# Replacements in a minibinder against serine acetyltransferase

The target is serine acetyltransferase from Enterobacterales.

Target sequence: MSVDELKQCLHREVIGHNKKPFSWGKAIHSAYKKPKKRFVFWWRLANFLYLSKSRYRQKLAKRINRNLFFKYNTEIELGTQIGAGLTIGHQAGIVISRRCKIGENFTVRQNTTIGLKSDNSNTLTIGNNVNIGANSCIISEHVVIGDNVTIGAGAFVNHDIPANSTYYSVNHSCIRPKE

Starting binder: QEVYADFADILDYQDYWDRNNDEANERDDDADDDDDDDVDDYTEEQREKYRFLLRFLEELEREEREERDDDEAAQ

Structure prediction before any mutation:
């Protein structure tokens, strides 16, 4: 991962690409003032440092990501490939495995798990412009989610979803009188 | 070294400010409220941490560009 790629991510995700030219000062200021941008700023920095060949930078990355986990109860594993335009609705209770490859303009919300069923699984692939509702679970050995998919809140996903689809779970409630 | 990486402190300070400012926590972060006057509200400690992180990121970028140039020259 190059520093230019890091700057492009931060420009779109933290500063607002269309409104201001990039500067490190603006990125830091936005993370300082805007809690919703703060997680993405620190995670992008940590992930960049982790992908370097420097053991010092890798240790620093792990410290940053550990602190993000303790503060927000959210862990996007270091090394996870996520395209630019990441949006996190609420950074609480999110877990994303490093074996995920996720495209651009990805939106994820609170209490969502994206992970693999076993250690020897291949990459879980999520395309571009995917929007995942809160309290969703994507756990499988090999799932491909196509581009432009919307996943409704509270969904459980364990199989492929074709591009340009809306996926949701139907709940059937049961009421049983007490004895 | 004086400029050691103490990002845990910087991250903790940002969260501490949020927890003690309930009105800021209720604000819509997607709103276009990036006013330059807000930058002048930093305390001395906040400015120190801001400058430290800024220097770190600028040096990080310089080092990455130098390493890329060296790798290309070694081909």

All structures were modelled, and their effects on binding were computed rather than measured.

## F7Y, I10V and L53M

In the binder's first helix, Phe7 lay against the target's Leu60 and Ile10 against its Trp42. Leu53, in the second helix, touched target Ile28, Phe41 and Trp42.

Replacing all three was predicted to boost binding, and this candidate became the best design so far. Tyr7 reached target Tyr56 and Arg57 as well as Leu60, Val10 touched Trp42 and Leu60, and Met53 kept the leucine's partners. Broader packing on this largely hydrophobic surface may explain the gain, though no replacement was tested alone.

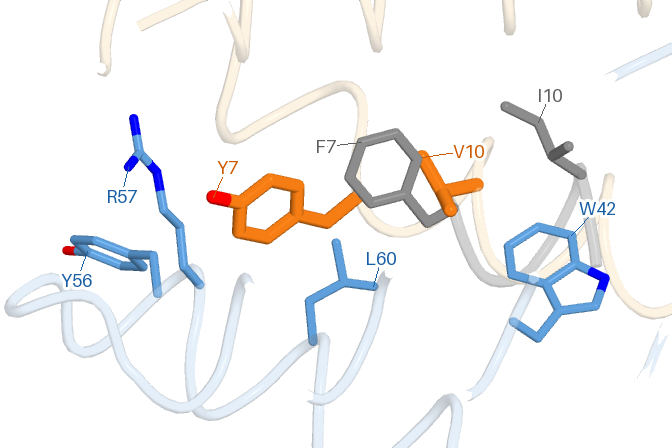
F7Y and I10V near target Trp42, Tyr56, Arg57 and Leu60, with the old binder overlaid on the new pose, old side chains gray, new ones orange and target residues blue. Only one of the repeated predictions is pictured each time, with dashes for its possible hydrogen bonds; a bond that most other predictions lack is treated as absent in the text.

## N21E and D41F

Binder Asn21, in the first helix, hydrogen-bonded to the backbone of target Tyr32. Asp41, in the binder's loop, had no stable partner.

The ranking hardly moved, and neither replacement was kept. Glu21 formed a salt bridge with target Lys71, perhaps just trading one polar interaction for another, while Phe41 found no lasting contact.

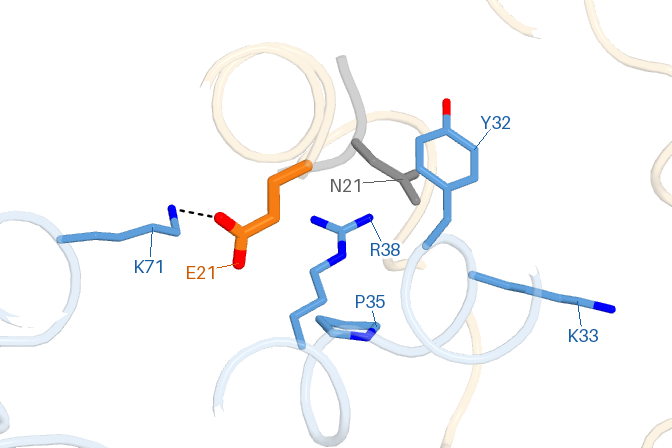
N21E with target Tyr32, Lys33, Pro35, Arg38 and Lys71.

## D28A and E44P

Neither Asp28 in the binder's first helix nor Glu44 in its second engaged the target consistently.

Predicted binding was essentially unchanged, so the candidate was set aside. Ala28 and Pro44 also stayed clear of the target, which probably explains the indifference.

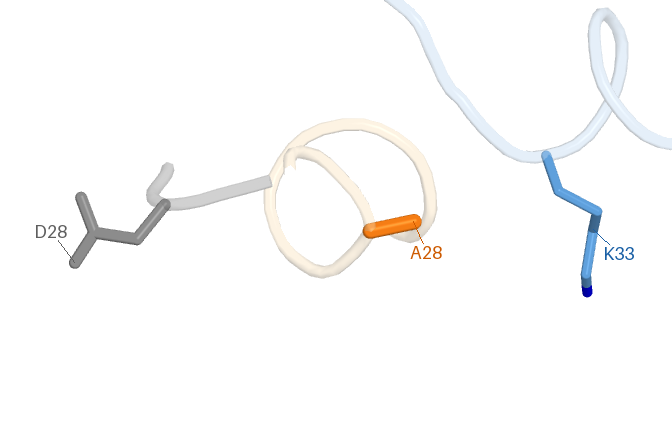
D28A beside target Lys33, with the old binder overlaid on the new pose.

## D22W, D34Y and E61A

Binder Asp22 formed a salt bridge with target Arg38, and loop residue Asp34 grazed Lys20 and Lys34. Glu61, in the second helix, touched target Val3, paired with Lys7 and hydrogen-bonded to Trp24, but sat near the like-charged Asp4.

This candidate ranked about level and was not adopted. Trp22 lay against target Tyr32 and Lys33, Tyr34 against Lys33 and Lys34, and Ala61 against Val3 and Trp24. New packing may have offset the lost salt bridges.

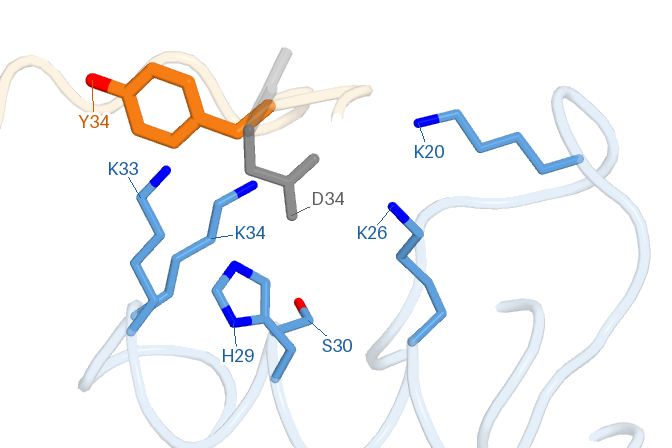
D34Y among target Lys20, Lys26, His29, Ser30, Lys33 and Lys34.

## L60G and E61K

Binder Leu60, in the second helix, rested on target Phe48, Leu49 and Arg57. Its neighbor Glu61 still paired with target Lys7 and hydrogen-bonded to Trp24.

The pair was predicted to diminish binding and was dropped. Gly60 only brushed target Arg57, and Lys61 put a positive charge beside Lys7. Glycine removes packing and tends to destabilize helices. Since alanine at 61 had been tolerated, the leucine's loss or the new repulsion seems a likelier cause than the missing glutamate.

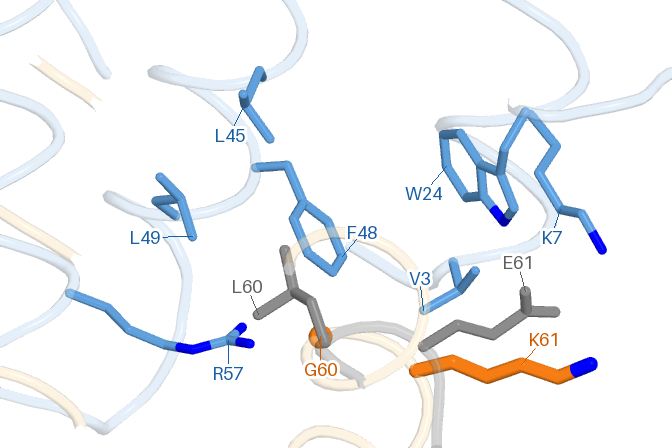
L60G and E61K with target Val3, Lys7, Trp24, Leu45, Phe48, Leu49 and Arg57.

## Y4E and A24I

In the binder's first helix, Tyr4 touched target Tyr56, while Ala24 had no regular partner.

No real change in ranking followed, and neither was retained. Glu4 still reached Tyr56 and Ile24 stayed unengaged, leaving the contacts much as before.

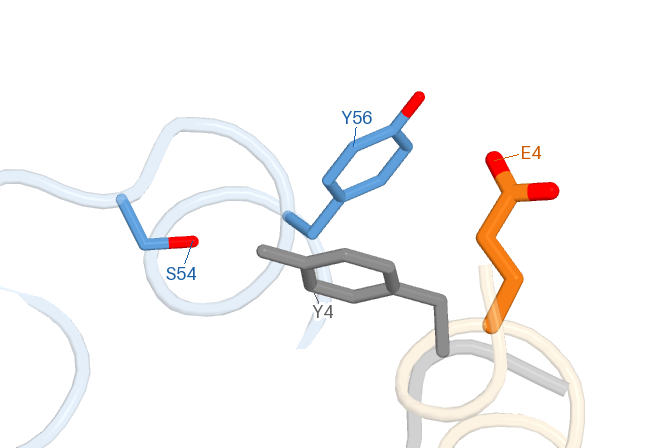
Y4E near target Ser54 and Tyr56.

## Y13G and D32Y

Binder Tyr13, in the first helix, leaned on target Trp42, and loop residue Asp32 skimmed His17.

The candidate ranked much the same and went no further. Gly13 lost its contact, and Tyr32 merely grazed target Lys19. The ring at 13 apparently mattered little at this stage, or small gains elsewhere made up for it.

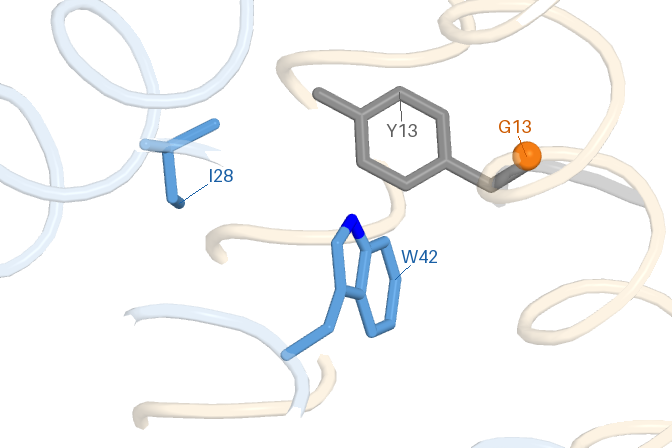
Y13G with target Ile28 and Trp42.

## N21E and A24I

These first-helix replacements now came together. Binder Asn21 had its hydrogen bond to the backbone of target Tyr32, and Ala24 lacked a partner.

Together they ranked better, giving a new best design so far. Glu21 again paired with target Lys71, and this time Ile24 met Tyr32. Binder Tyr13 also gained contact with target Ile28. Each replacement had appeared in a neutral candidate, so the benefit may depend on combining the salt bridge with hydrophobic cover for Tyr32.

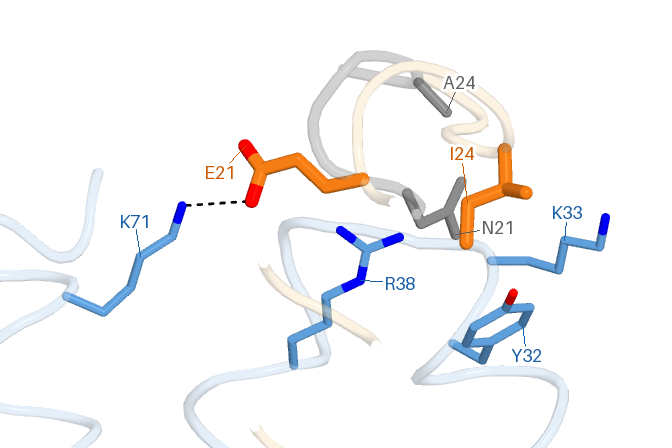
N21E and A24I with target Tyr32, Lys33, Arg38 and Lys71.

## Y4E, D28A and D41F

Binder Tyr4 touched and hydrogen-bonded to target Tyr56. Asp28 lightly met target Lys34, and Asp41 remained unengaged in the loop.

The trio was predicted to boost binding, and all three were carried forward. Glu4 lost contact with Tyr56, but Ala28 touched target Lys33, and Phe41 settled against His29, Tyr32 and Lys33. A phenyl ring suits those aromatic side chains and the lysine's hydrocarbon stem. None of these replacements had brought a gain in earlier combinations, so the neighboring Ile24 or Ala28 may have helped the ring find its place.

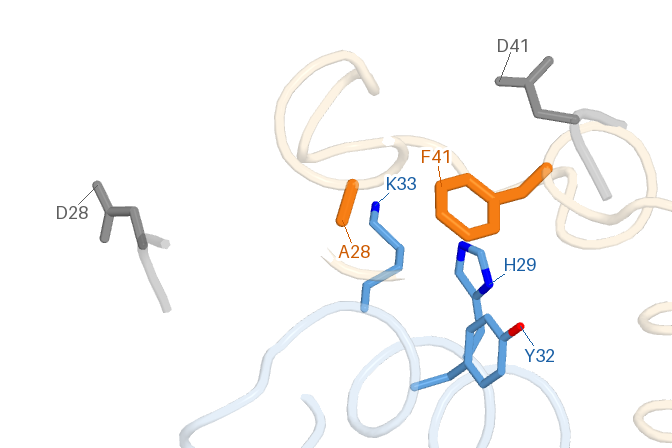
D41F and D28A beside target His29, Tyr32 and Lys33.

## D18N, D37E and E58Q

Binder Asp18, in the first helix, touched target Lys71. Asp37 in the loop had no firm contact, and Glu58 in the second helix brushed target Trp24.

Predicted binding held steady, and the best design so far stood. Asn18 and Gln58 kept the same contacts, suggesting that their charges mattered little, while Glu37 reached target Gly25 without evident benefit.

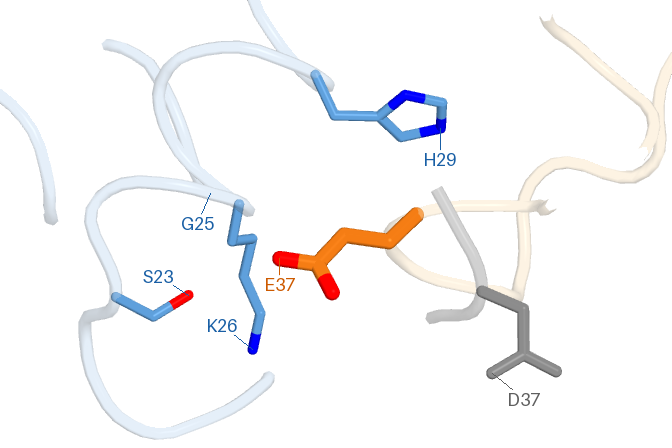
D37E near target Ser23, Gly25, Lys26 and His29.

## D15I, D37E and D71H

Binder Asp15, in the first helix, and Asp37 had no persistent partners in this design. Asp71, late in the second helix, formed a salt bridge with target Lys53.

The result was another tie, and nothing was kept. Ile15 touched target Asn67, while Glu37 and His71 made no lasting contacts. The bridge to Lys53 may have been worth little, as is common for exposed ion pairs.

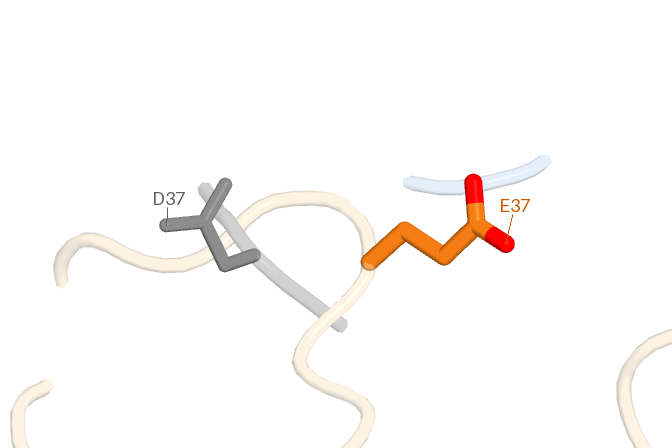
D37E, with no target residue close enough to be drawn.

## V3I, D18E and R68E

Binder Val3 grazed target Tyr56, Asp18 touched Lys71, and Arg68, in the second helix, skimmed Ser2 and Asp4.

This set ranked neither better nor worse and was left behind. Ile3 had no stable contact, Glu18 stayed against target Lys71, and Glu68 only brushed Ser2 and Val3. Even the charge reversal seemed too peripheral to matter.

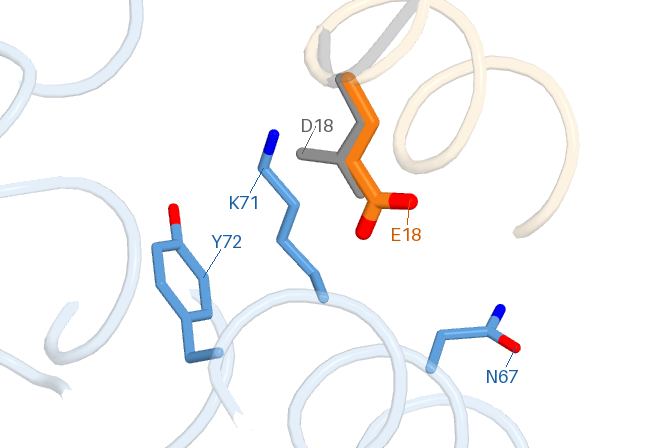
D18E with target Asn67, Lys71 and Tyr72.

## Y13H and F41E

Binder Tyr13 now lay against target Ile28, Tyr32 and Trp42, and binder Phe41 against His29, Tyr32 and Lys33.

The candidate ranked far worse and was discarded. His13 made only glancing contact with Trp42, and Glu41 disengaged. Both replacements took aromatic cover from target Tyr32. The earlier tolerance of Gly13 points toward position 41, but Tyr13 had gained partners since then, so either loss or both could be responsible.

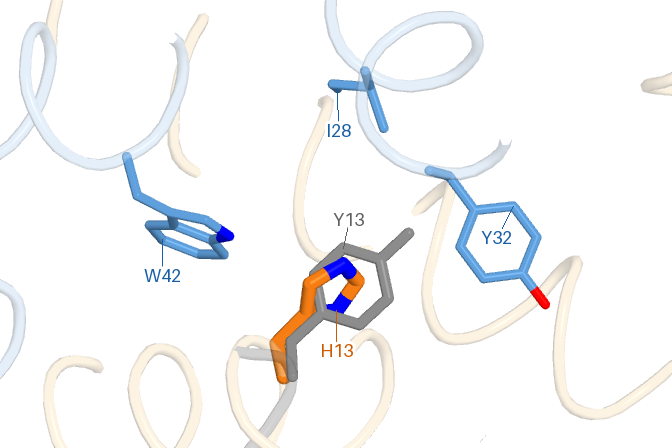
Y13H with target Ile28, Tyr32 and Trp42.

## D18E, Q46F and E64M

Binder Asp18 touched target Lys71. In the second helix, Gln46 hydrogen-bonded to target Tyr32, and Glu64 rested on Val3 and Phe48.

These replacements were predicted to diminish binding and were not kept. Glu18 retained its contact, Phe46 met target Ile28, His29 and Tyr32, and Met64 met Phe48 and Ser52. Meanwhile, binder Tyr13 lost Ile28 and Trp42, and binder Phe41 lost Tyr32. D18E had been tolerated before, so Phe46 may have crowded the existing rings while removing a hydrogen bond, although Met64 could also have contributed.

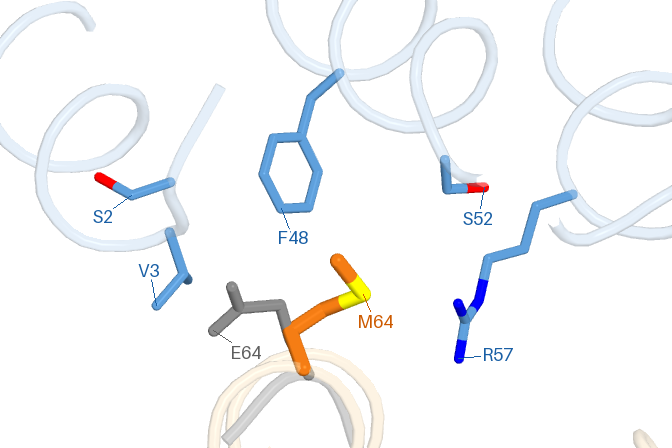
E64M among target Ser2, Val3, Phe48, Ser52 and Arg57.

## Y7N, D32S and L57Y

Binder Tyr7 touched target Tyr56, Arg57 and Leu60, and the backbone of Asp32 hydrogen-bonded to Lys33. Leu57, in the second helix, sat against target Trp24, Ile28 and Leu45.

The ranking stayed about even, so the candidate was not taken up. Asn7 kept target Leu60 and hydrogen-bonded to the Tyr56 backbone, while Ser32 only grazed Lys33. Tyr57 preserved the leucine's contacts and added target Phe41, so gains and losses may have balanced.

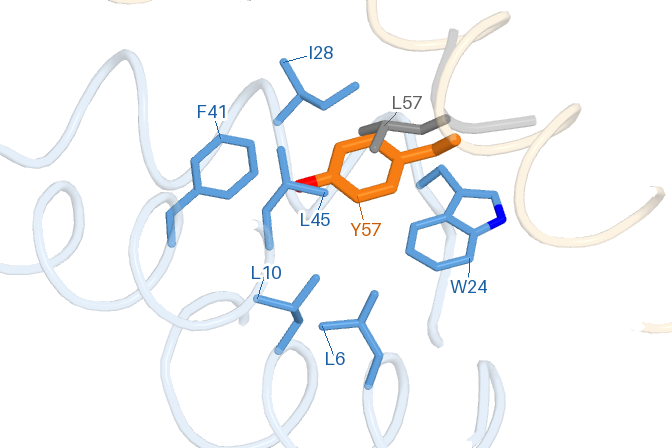
L57Y with target Leu6, Leu10, Trp24, Ile28, Phe41 and Leu45.

## The best design overall

The Y4E, D28A and D41F candidate, which also carried F7Y, I10V, L53M, N21E and A24I, was best overall. It ranked far better than the start, with a confidently predicted interface.

Final binder: QEVEADYADVLDYQDYWDRNEDEINERADDADDDDDDDVDFYTEEQREKYRFMLRFLEELEREEREERDDDEAAQ

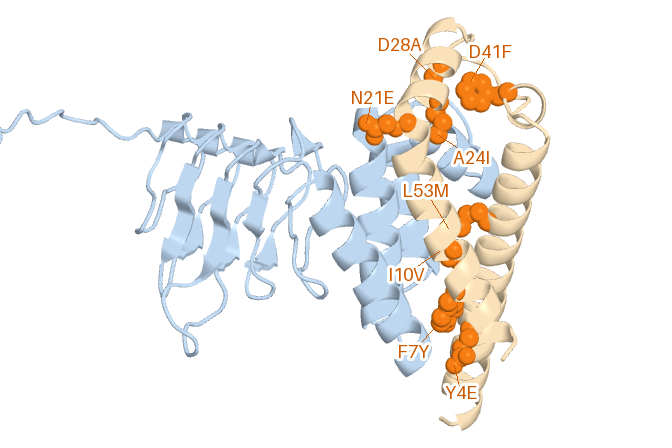
The final complex, with the target pale blue, the binder pale orange and side chains that differ from the start as orange spheres.

## What this target wants from a binder

The predictions favor broad nonpolar coverage of the target's Trp24, Ile28, Phe41, Trp42 and Leu45, supplied by binder Val10, Tyr13, Trp17, Tyr50, Met53, Leu54 and Leu57. Binder Leu60 extends this to target Phe48 and Leu49, and Tyr7 and Leu11 cover target Leu60. Positions 7 and 57 appear to allow some variety, while Leu11, Trp17, Tyr50 and Leu54 were never varied.

Around target His29, Tyr32 and Lys33, the predictions favor aromatic rings at binder positions 13, 41 and 42, with Ile24, a small Ala28 and a hydrogen-bonding Gln46. Acidic residues suit the basic rim, with binder Glu21 facing target Lys71, Glu61 facing Lys7, and Glu63 and Glu67 facing Arg57, though some individual salt bridges seemed dispensable.

The combinations that ranked worse suggest what to avoid: polar replacements for the rings at 13 and 41, glycine at 60 with lysine at 61, and hydrophobic replacements at 46 and 64 together.